# Reading a nanobody interface on a DUF488 protein

The target, a DUF488 family protein from Muribaculaceae: MKIYTSYFGNAKALAKEGIKIVSIACWQPRFLSVPVVMSDVAPTPWMVKKASHQQYLDAYRQILSRLDPYEFIERLERTCGGSDVALCCYEKPDDFCHRHLLAQYLTQQTGVEIKEFVSTPPAPKKPEKIEPPSLFDDL

The starting binder, a nanobody (VHH): QVQLVESGGGLVQAGGSLRLSCAASGITFEILYMAWYRQDPGKQRALVARISSVGNTKYDDSVKGRFTISRDNAKNTVHLQMNSLKPEDTAVYYCNAKPLGVLKSYWGQGTQVTVSS

Folding the sequences together gives this model.
Amino acid sequence: MKIYTSYFGNAKALAKEGIKIVSIACWQPRFLSVPVVMSDVAPTPWMVKKASHQQYLDAYRQILSRLDPYEFIERLERTCGGSDVALCCYEKPDDFCHRHLLAQYLTQQTGVEIKEFVSTPPAPKKPEKIEPPSLFDDL
Amino acid sequence: QVQLVESGGGLVQAGGSLRLSCAASGITFEILYMAWYRQDPGKQRALVARISSVGNTKYDDSVKGRFTISRDNAKNTVHLQMNSLKPEDTAVYYCNAKPLGVLKSYWGQGTQVTVSS
Repeated sequence: MKIYTSYFGNAKALAKEGIKIVSIACWQPRFLSVPVVMSDVAPTPWMVKKASHQQYLDAYRQILSRLDPYEFIERLERTCGGSDVALCCYEKPDDFCHRHLLAQYLTQQTGVEIKEFVSTPPAPKKPEKIEPPSLFDDL
Repeated sequence: QVQLVESGGGLVQAGGSLRLSCAASGITFEILYMAWYRQDPGKQRALVARISSVGNTKYDDSVKGRFTISRDNAKNTVHLQMNSLKPEDTAVYYCNAKPLGVLKSYWGQGTQVTVSS
């Protein structure tokens, strides 16, 4: 079982790869049927609506401090039938999200590798060569 | 002040047995899991066995059927019964414990297990 982080907006790409969505959000999206929810690692309503950034971090650390990371991984395997999984919330990959804190905790405690799922976007443009040519290299 | 004290390591001939013990002190909370890791020279520590507070166990495939992990929750003690020892079981073995309400887990100093052929 591979474990990714991702977001609900990536649901179609995850489905194409056979990756199950596991919600770790406080509220479930209306636009998506989420079969698996792990509410014990979700932020509280107060964290989402009222907490400052620092209060949010401190509160989420307390949530993680109470989590058995091995039991959590085993629960993912059991609940998802051994399929690959993505721990999902609402925030886009470049935005701060508790999914990244959860991934760091699980990796630090168990050694499991967890990466943000990168869907290969359609290539609207070929990337240019990265290195600019130096017109003056040979002096 | 959290301390994990390991004992029971040593030199044993192949086919022999050892019982490792680890006592955790200075922990006032429930311990979510206790575990044994091993470290080979130049490598990272690898999980050998773990046991949850409710007695659920997991073993590395290389030790299944030969090693048995057990814990005493009242004494915060974990044991590893190592039977049918092989030369490849030679390593430093570390006790590990994860208390409730703490992000870190805690480590013992390690105990050497040496299995001669």

Numbering runs sequentially along each chain, not by an antibody scheme. Every structure and outcome here is a model's prediction, not a laboratory measurement.

The site is largely helical, covering target R61, L64 through Y70, E74, Y105 and Q109, with loop residues L135, F136 and L139 nearby. The binder's CDR3 lies along target R61 to R66, while CDR1, CDR2 and framework residues Y37 and L47 gather around target D68 to E74. Each variant is compared with the incumbent, the best design so far.

## 1. Y33H, L100V and G101I

Q: How does predicted binding shift, if at all, with Y33H in CDR1 plus L100V and G101I in CDR3?

A: It shifts sharply downward. In the incumbent, binder Y33 rests on target P69 and Y70, L100 lies against target R66, and G101 makes a backbone-to-backbone hydrogen bond with target S65. The variant has no reliable placement. Two side chains shrink and the glycine gains bulk, so any of the three could be responsible.

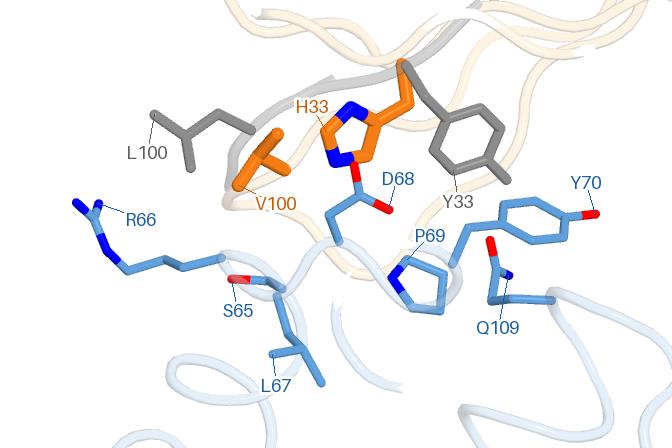
Y33H and L100V on the earlier pose near target R66, P69 and Y70, with old side chains gray, new ones orange and target residues blue. These views use one predicted model apiece and draw its polar contacts as dashes; a bond that most other predictions lack is treated as absent in the text.

## 2. Y33F, K98H and V102L

Q: Are Y33F in CDR1, with K98H and V102L in CDR3, expected to hurt binding?

A: Yes, predicted binding suffers badly, and no clear pose emerges. Binder K98 hydrogen-bonds to the backbone of target S65 and leans on target Y105, a reach that histidine may lack. Y33F keeps its ring and V102 only grazes the target, but neither substitution can be cleared.

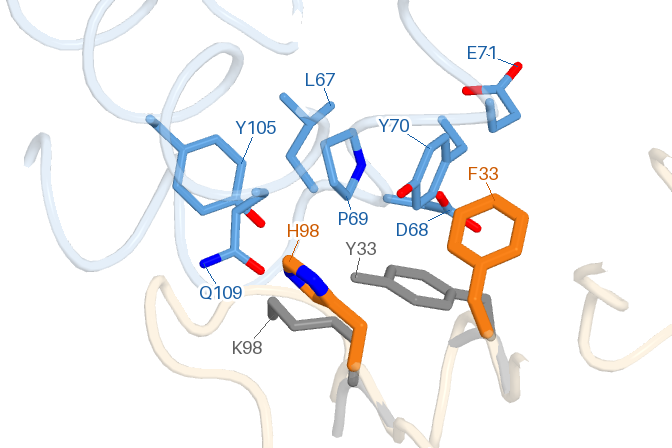
Y33F and K98H on the earlier pose, near target P69, Y70 and Y105.

## 3. K98N

Q: Does K98N alone do anything to modelled binding?

A: Yes, it weakens it greatly, leaving the binder's position uncertain. Asparagine can donate hydrogen bonds, but it is short and neutral. It probably cannot both cross target Y105 and reach the S65 backbone as lysine does.

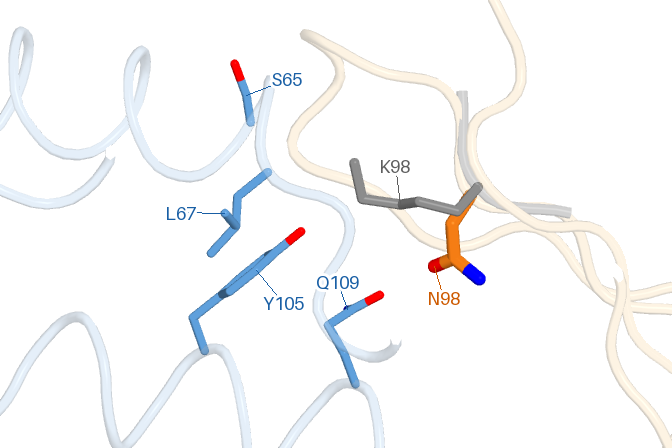
K98N on the earlier pose, beside target S65 and Y105.

## 4. Y33I, R50F and S105N

Q: Do Y33I, R50F and S105N, one in each CDR, enhance predicted affinity over the incumbent?

A: No, it is much diminished, with no dependable pose. Binder R50 lies against target Y70 and forms a salt bridge with target E74, which phenylalanine cannot do. Y33I also removes the ring from target P69 and Y70, while binder S105 only brushes target Q109. Their separate costs are unknown.

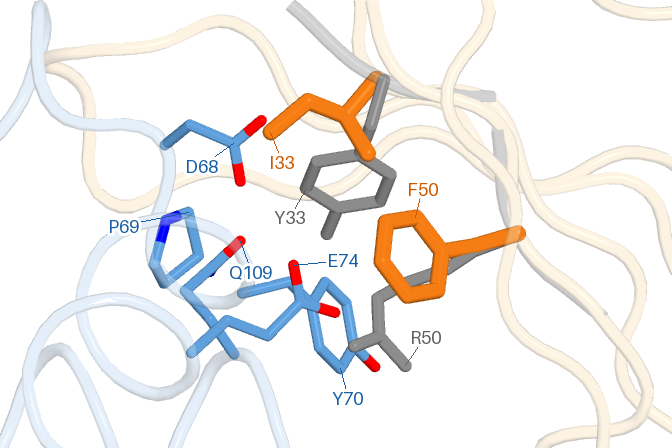
Y33I and R50F on the earlier pose, near target P69, Y70 and E74.

## 5. L32Y, R50N and G101R

Q: Can L32Y in CDR1, R50N in CDR2 and G101R in CDR3 be regarded as beneficial for predicted engagement?

A: No, together they are strongly detrimental, and the model cannot place the binder. Binder L32, which sits against target D68, grows larger. R50 loses the charge that pairs with target E74, and G101 gains a long side chain beside target S65. Each is a plausible cause.

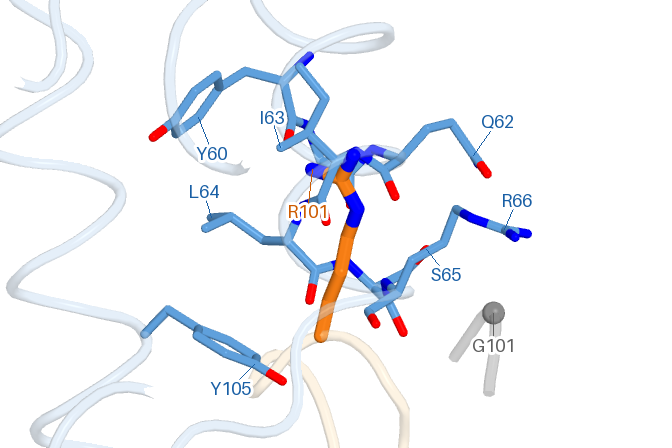
G101R on the earlier pose, amid target R61 to R66.

## 6. K98R

Q: Which way does computed binding move with K98R in CDR3?

A: It moves steeply down, and the pose becomes unreliable. Arginine keeps the positive charge, so charge alone appears insufficient. Its broad, flat tip may fit poorly between target S65 and Y105, where lysine presents a compact amine.

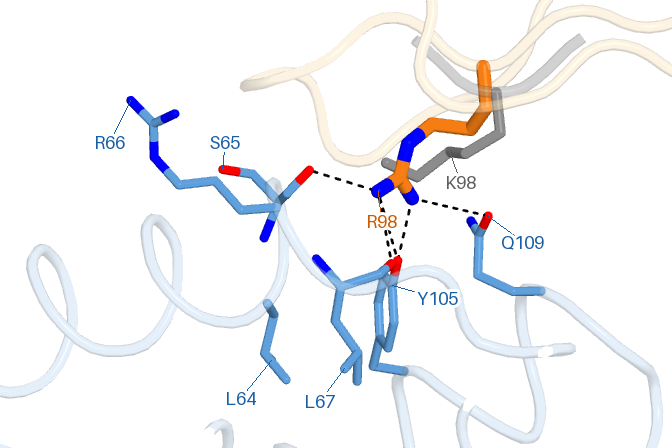
K98R, with target S65, Y105 and Q109.

## 7. I31L, L100I and V102Y

Q: Would I31L in CDR1, with L100I and V102Y in CDR3, harm predicted binding?

A: Yes, severely, and no convincing complex results. Of the three binder residues, only L100 makes a firm contact, with target R66. I31 has no lasting contact and V102 skims target S65. Isoleucine branches nearer the backbone and might spoil the fit at 100, but this variant does not isolate it.

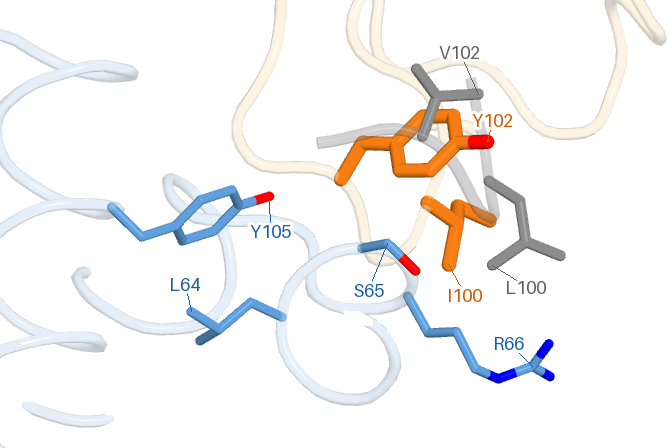
L100I and V102Y on the earlier pose, near target S65 and R66.

## 8. S52L

Q: Does S52L in CDR2 have any effect on predicted binding?

A: Yes, it weakens it markedly, leaving no trustworthy pose. Binder S52 only just reaches target D68. A larger, nonpolar leucine may crowd that carboxylate, so a light contact need not mean spare room.

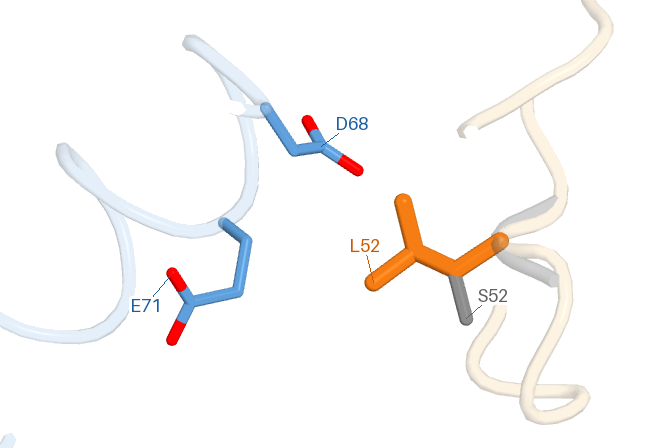
S52L on the earlier pose, near target D68 and E71.

## 9. L103D

Q: Does L103D in CDR3 raise computed affinity above the incumbent's?

A: No, it lowers it greatly, and the placement is lost. Binder L103 nestles among target R61, L64, S65 and Y105, and its backbone hydrogen-bonds to target Q109. Aspartate probably gives up that nonpolar packing and buries a charge, despite the nearby arginine.

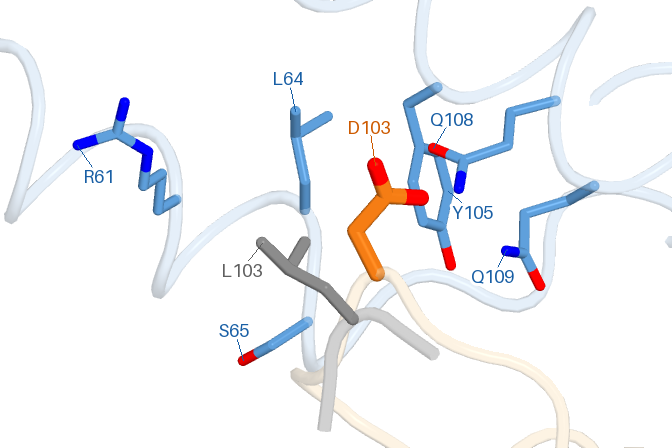
L103D on the earlier pose, among target R61, L64, S65 and Y105.

## 10. R50V, L100I and V102I

Q: Are R50V in CDR2, with L100I and V102I in CDR3, good for modelled engagement?

A: No, they are very damaging, and the model settles on no pose. Valine cannot pair with target E74 and offers target Y70 less surface. The isoleucines reshape CDR3 beside target S65 and R66. The blame cannot be divided.

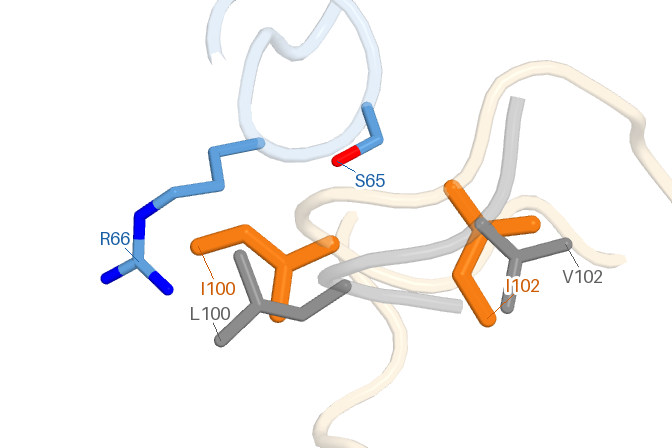
L100I and V102I on the earlier pose, beside target S65 and R66.

## 11. G101A

Q: How does predicted binding respond to G101A in CDR3?

A: It drops sharply, and one added methyl group leaves the pose in doubt. Binder G101 bonds to target S65 backbone to backbone. That close approach may leave no space for a side chain, or may require a bend that glycine adopts most easily.

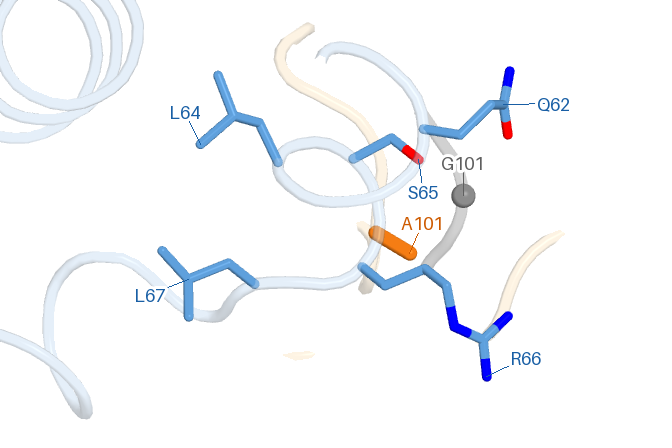
G101A on the earlier pose, next to target L64, S65 and R66.

## 12. S105F

Q: Does the binder's S105F, in CDR3, cost any predicted binding?

A: Yes, a great deal, and no firm pose remains. The serine makes only glancing contact with target Q109. A bulky ring could crowd this edge or disturb the loop, although so faint a contact explains little.

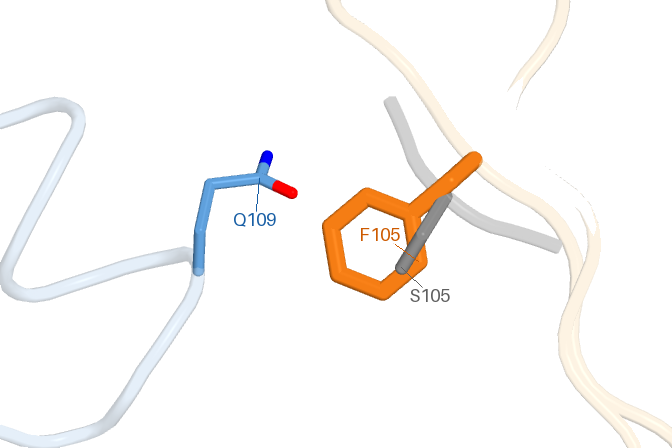
Binder S105F, with target Q109.

## 13. V54K

Q: Does V54K in CDR2 change modelled binding at all?

A: Yes, it strengthens it, and this variant becomes the incumbent. Neither valine nor lysine touches the target consistently, so the contacts do not explain the gain. A charged side chain may simply suit a position outside the interface.

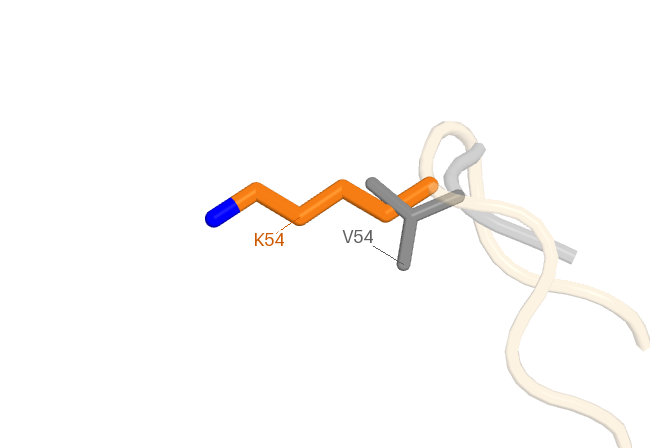
V54K, with no target residue close enough to draw.

## 14. F29S

Q: Does F29S in CDR1 enhance predicted affinity over the V54K incumbent?

A: Yes, it is enhanced, and F29S is carried forward too. Neither residue holds a contact with the target. Swapping a large ring for a small polar group might change how CDR1 settles, but that is conjecture.

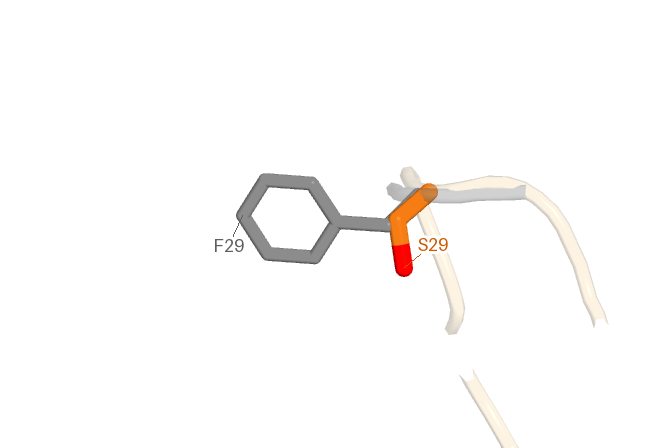
F29S, with no target residue near enough to show.

## 15. V102Q

Q: Does V102Q in CDR3 benefit predicted engagement?

A: No, it is highly detrimental, and the binder has no assured position. V102 scarcely meets target S65, so lost contact is a poor explanation. Lying between binder G101 and L103, it may help shape the loop in a way polar glutamine does not.

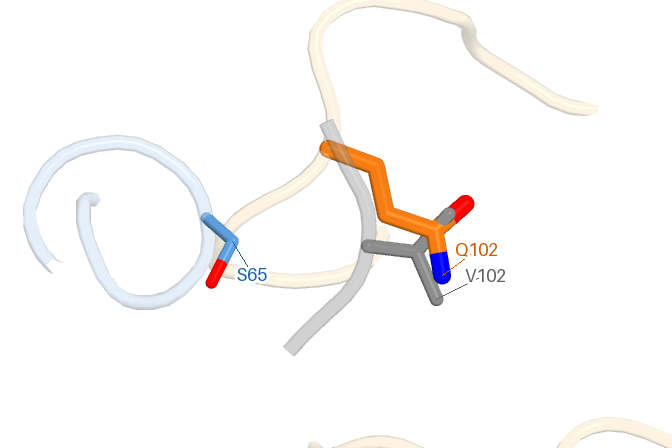
V102Q on the earlier pose, beside target S65.

## 16. L100F, G101Y and V102G

Q: Where does computed binding go with L100F, G101Y and V102G in CDR3?

A: It goes far down, with no credible pose. Rings replace the leucine against target R66 and the glycine bonded to target S65, while position 102 loses its side chain. Given G101A, the tyrosine could suffice, but it is not tested alone.

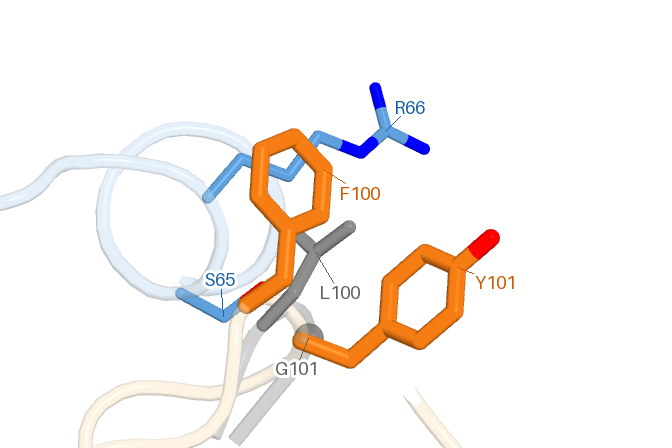
G101Y and L100F on the earlier pose, near target S65 and R66.

## 17. E30D

Q: Is E30D in CDR1 predicted to hurt binding?

A: Yes, heavily, and the pose becomes uncertain. Binder E30 has no persistent target contact, and aspartate keeps its charge while being one carbon shorter. The contacts offer no explanation.

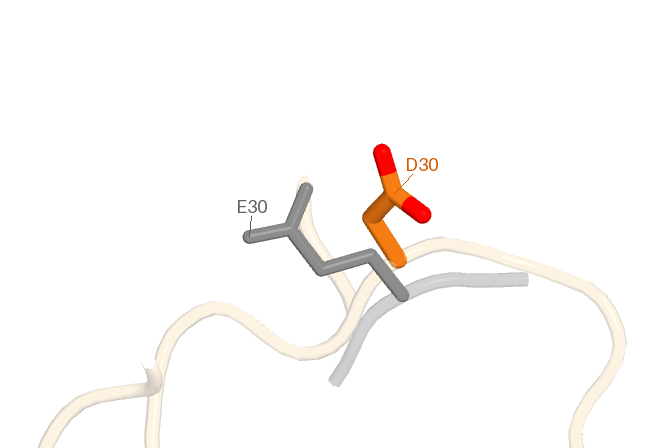
E30D on the earlier pose, with no target residue close enough to draw.

## 18. I31L, S53R and V102Y

Q: Do I31L, S53R and V102Y, one in each CDR, do anything to predicted binding?

A: Yes, they strengthen it, and all three are kept. Binder positions 31 and 53 still make no lasting contact, and Y102 grazes target S65 as valine did. Framework Y37 loses its hydrogen bond to target Y70, and L47 its packing there, so the contacts do not explain the gain.

I31L and V102Y also appear in variant 7, which casts suspicion on L100I there. However, that variant also lacks F29S, S53R and V54K, so the comparison is not clean.

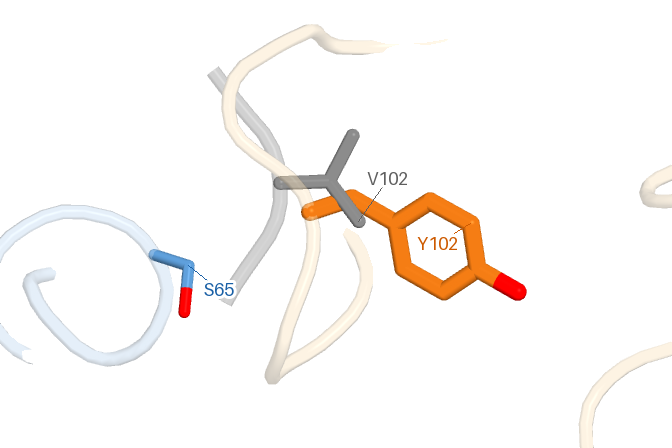
V102Y beside target S65, with the old binder laid onto the new pose.

## What this target wants from a binder

The best design carries F29S, I31L, S53R, V54K and V102Y, and is predicted to bind far better than the start, with a confidently modelled interface: QVQLVESGGGLVQAGGSLRLSCAASGITSELLYMAWYRQDPGKQRALVARISRKGNTKYDDSVKGRFTISRDNAKNTVHLQMNSLKPEDTAVYYCNAKPLGYLKSYWGQGTQVTVSS

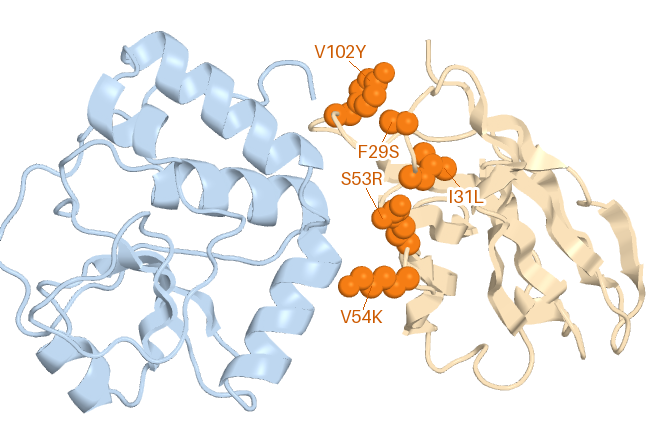
The whole final complex, with the target pale blue, the binder pale orange and side chains that differ from the start as orange spheres.

The predictions favor preserving the CDR3 core. Binder position 98 suits lysine, which now lies against target Y105 and hydrogen-bonds to it and Q109 instead of S65. Position 101 suits glycine, bonded to the target's S65 backbone. Position 103 suits nonpolar leucine, set among target R61, L64, S65, Y105 and now F136.

They also support keeping binder L100 against target R66, L32 against target D68, Y33 on target P69 and Y70, and R50 on target Y70, though these change only in combinations. The final model no longer shows R50's salt bridge with target E74.

The predictions disfavor asparagine or arginine at binder 98, even a methyl at 101, aspartate at 103, bulky nonpolar groups at 52 or 105, glutamine at 102 and aspartate at 30. The computed gains come from positions with little or no target contact, while the core residues stay unchanged.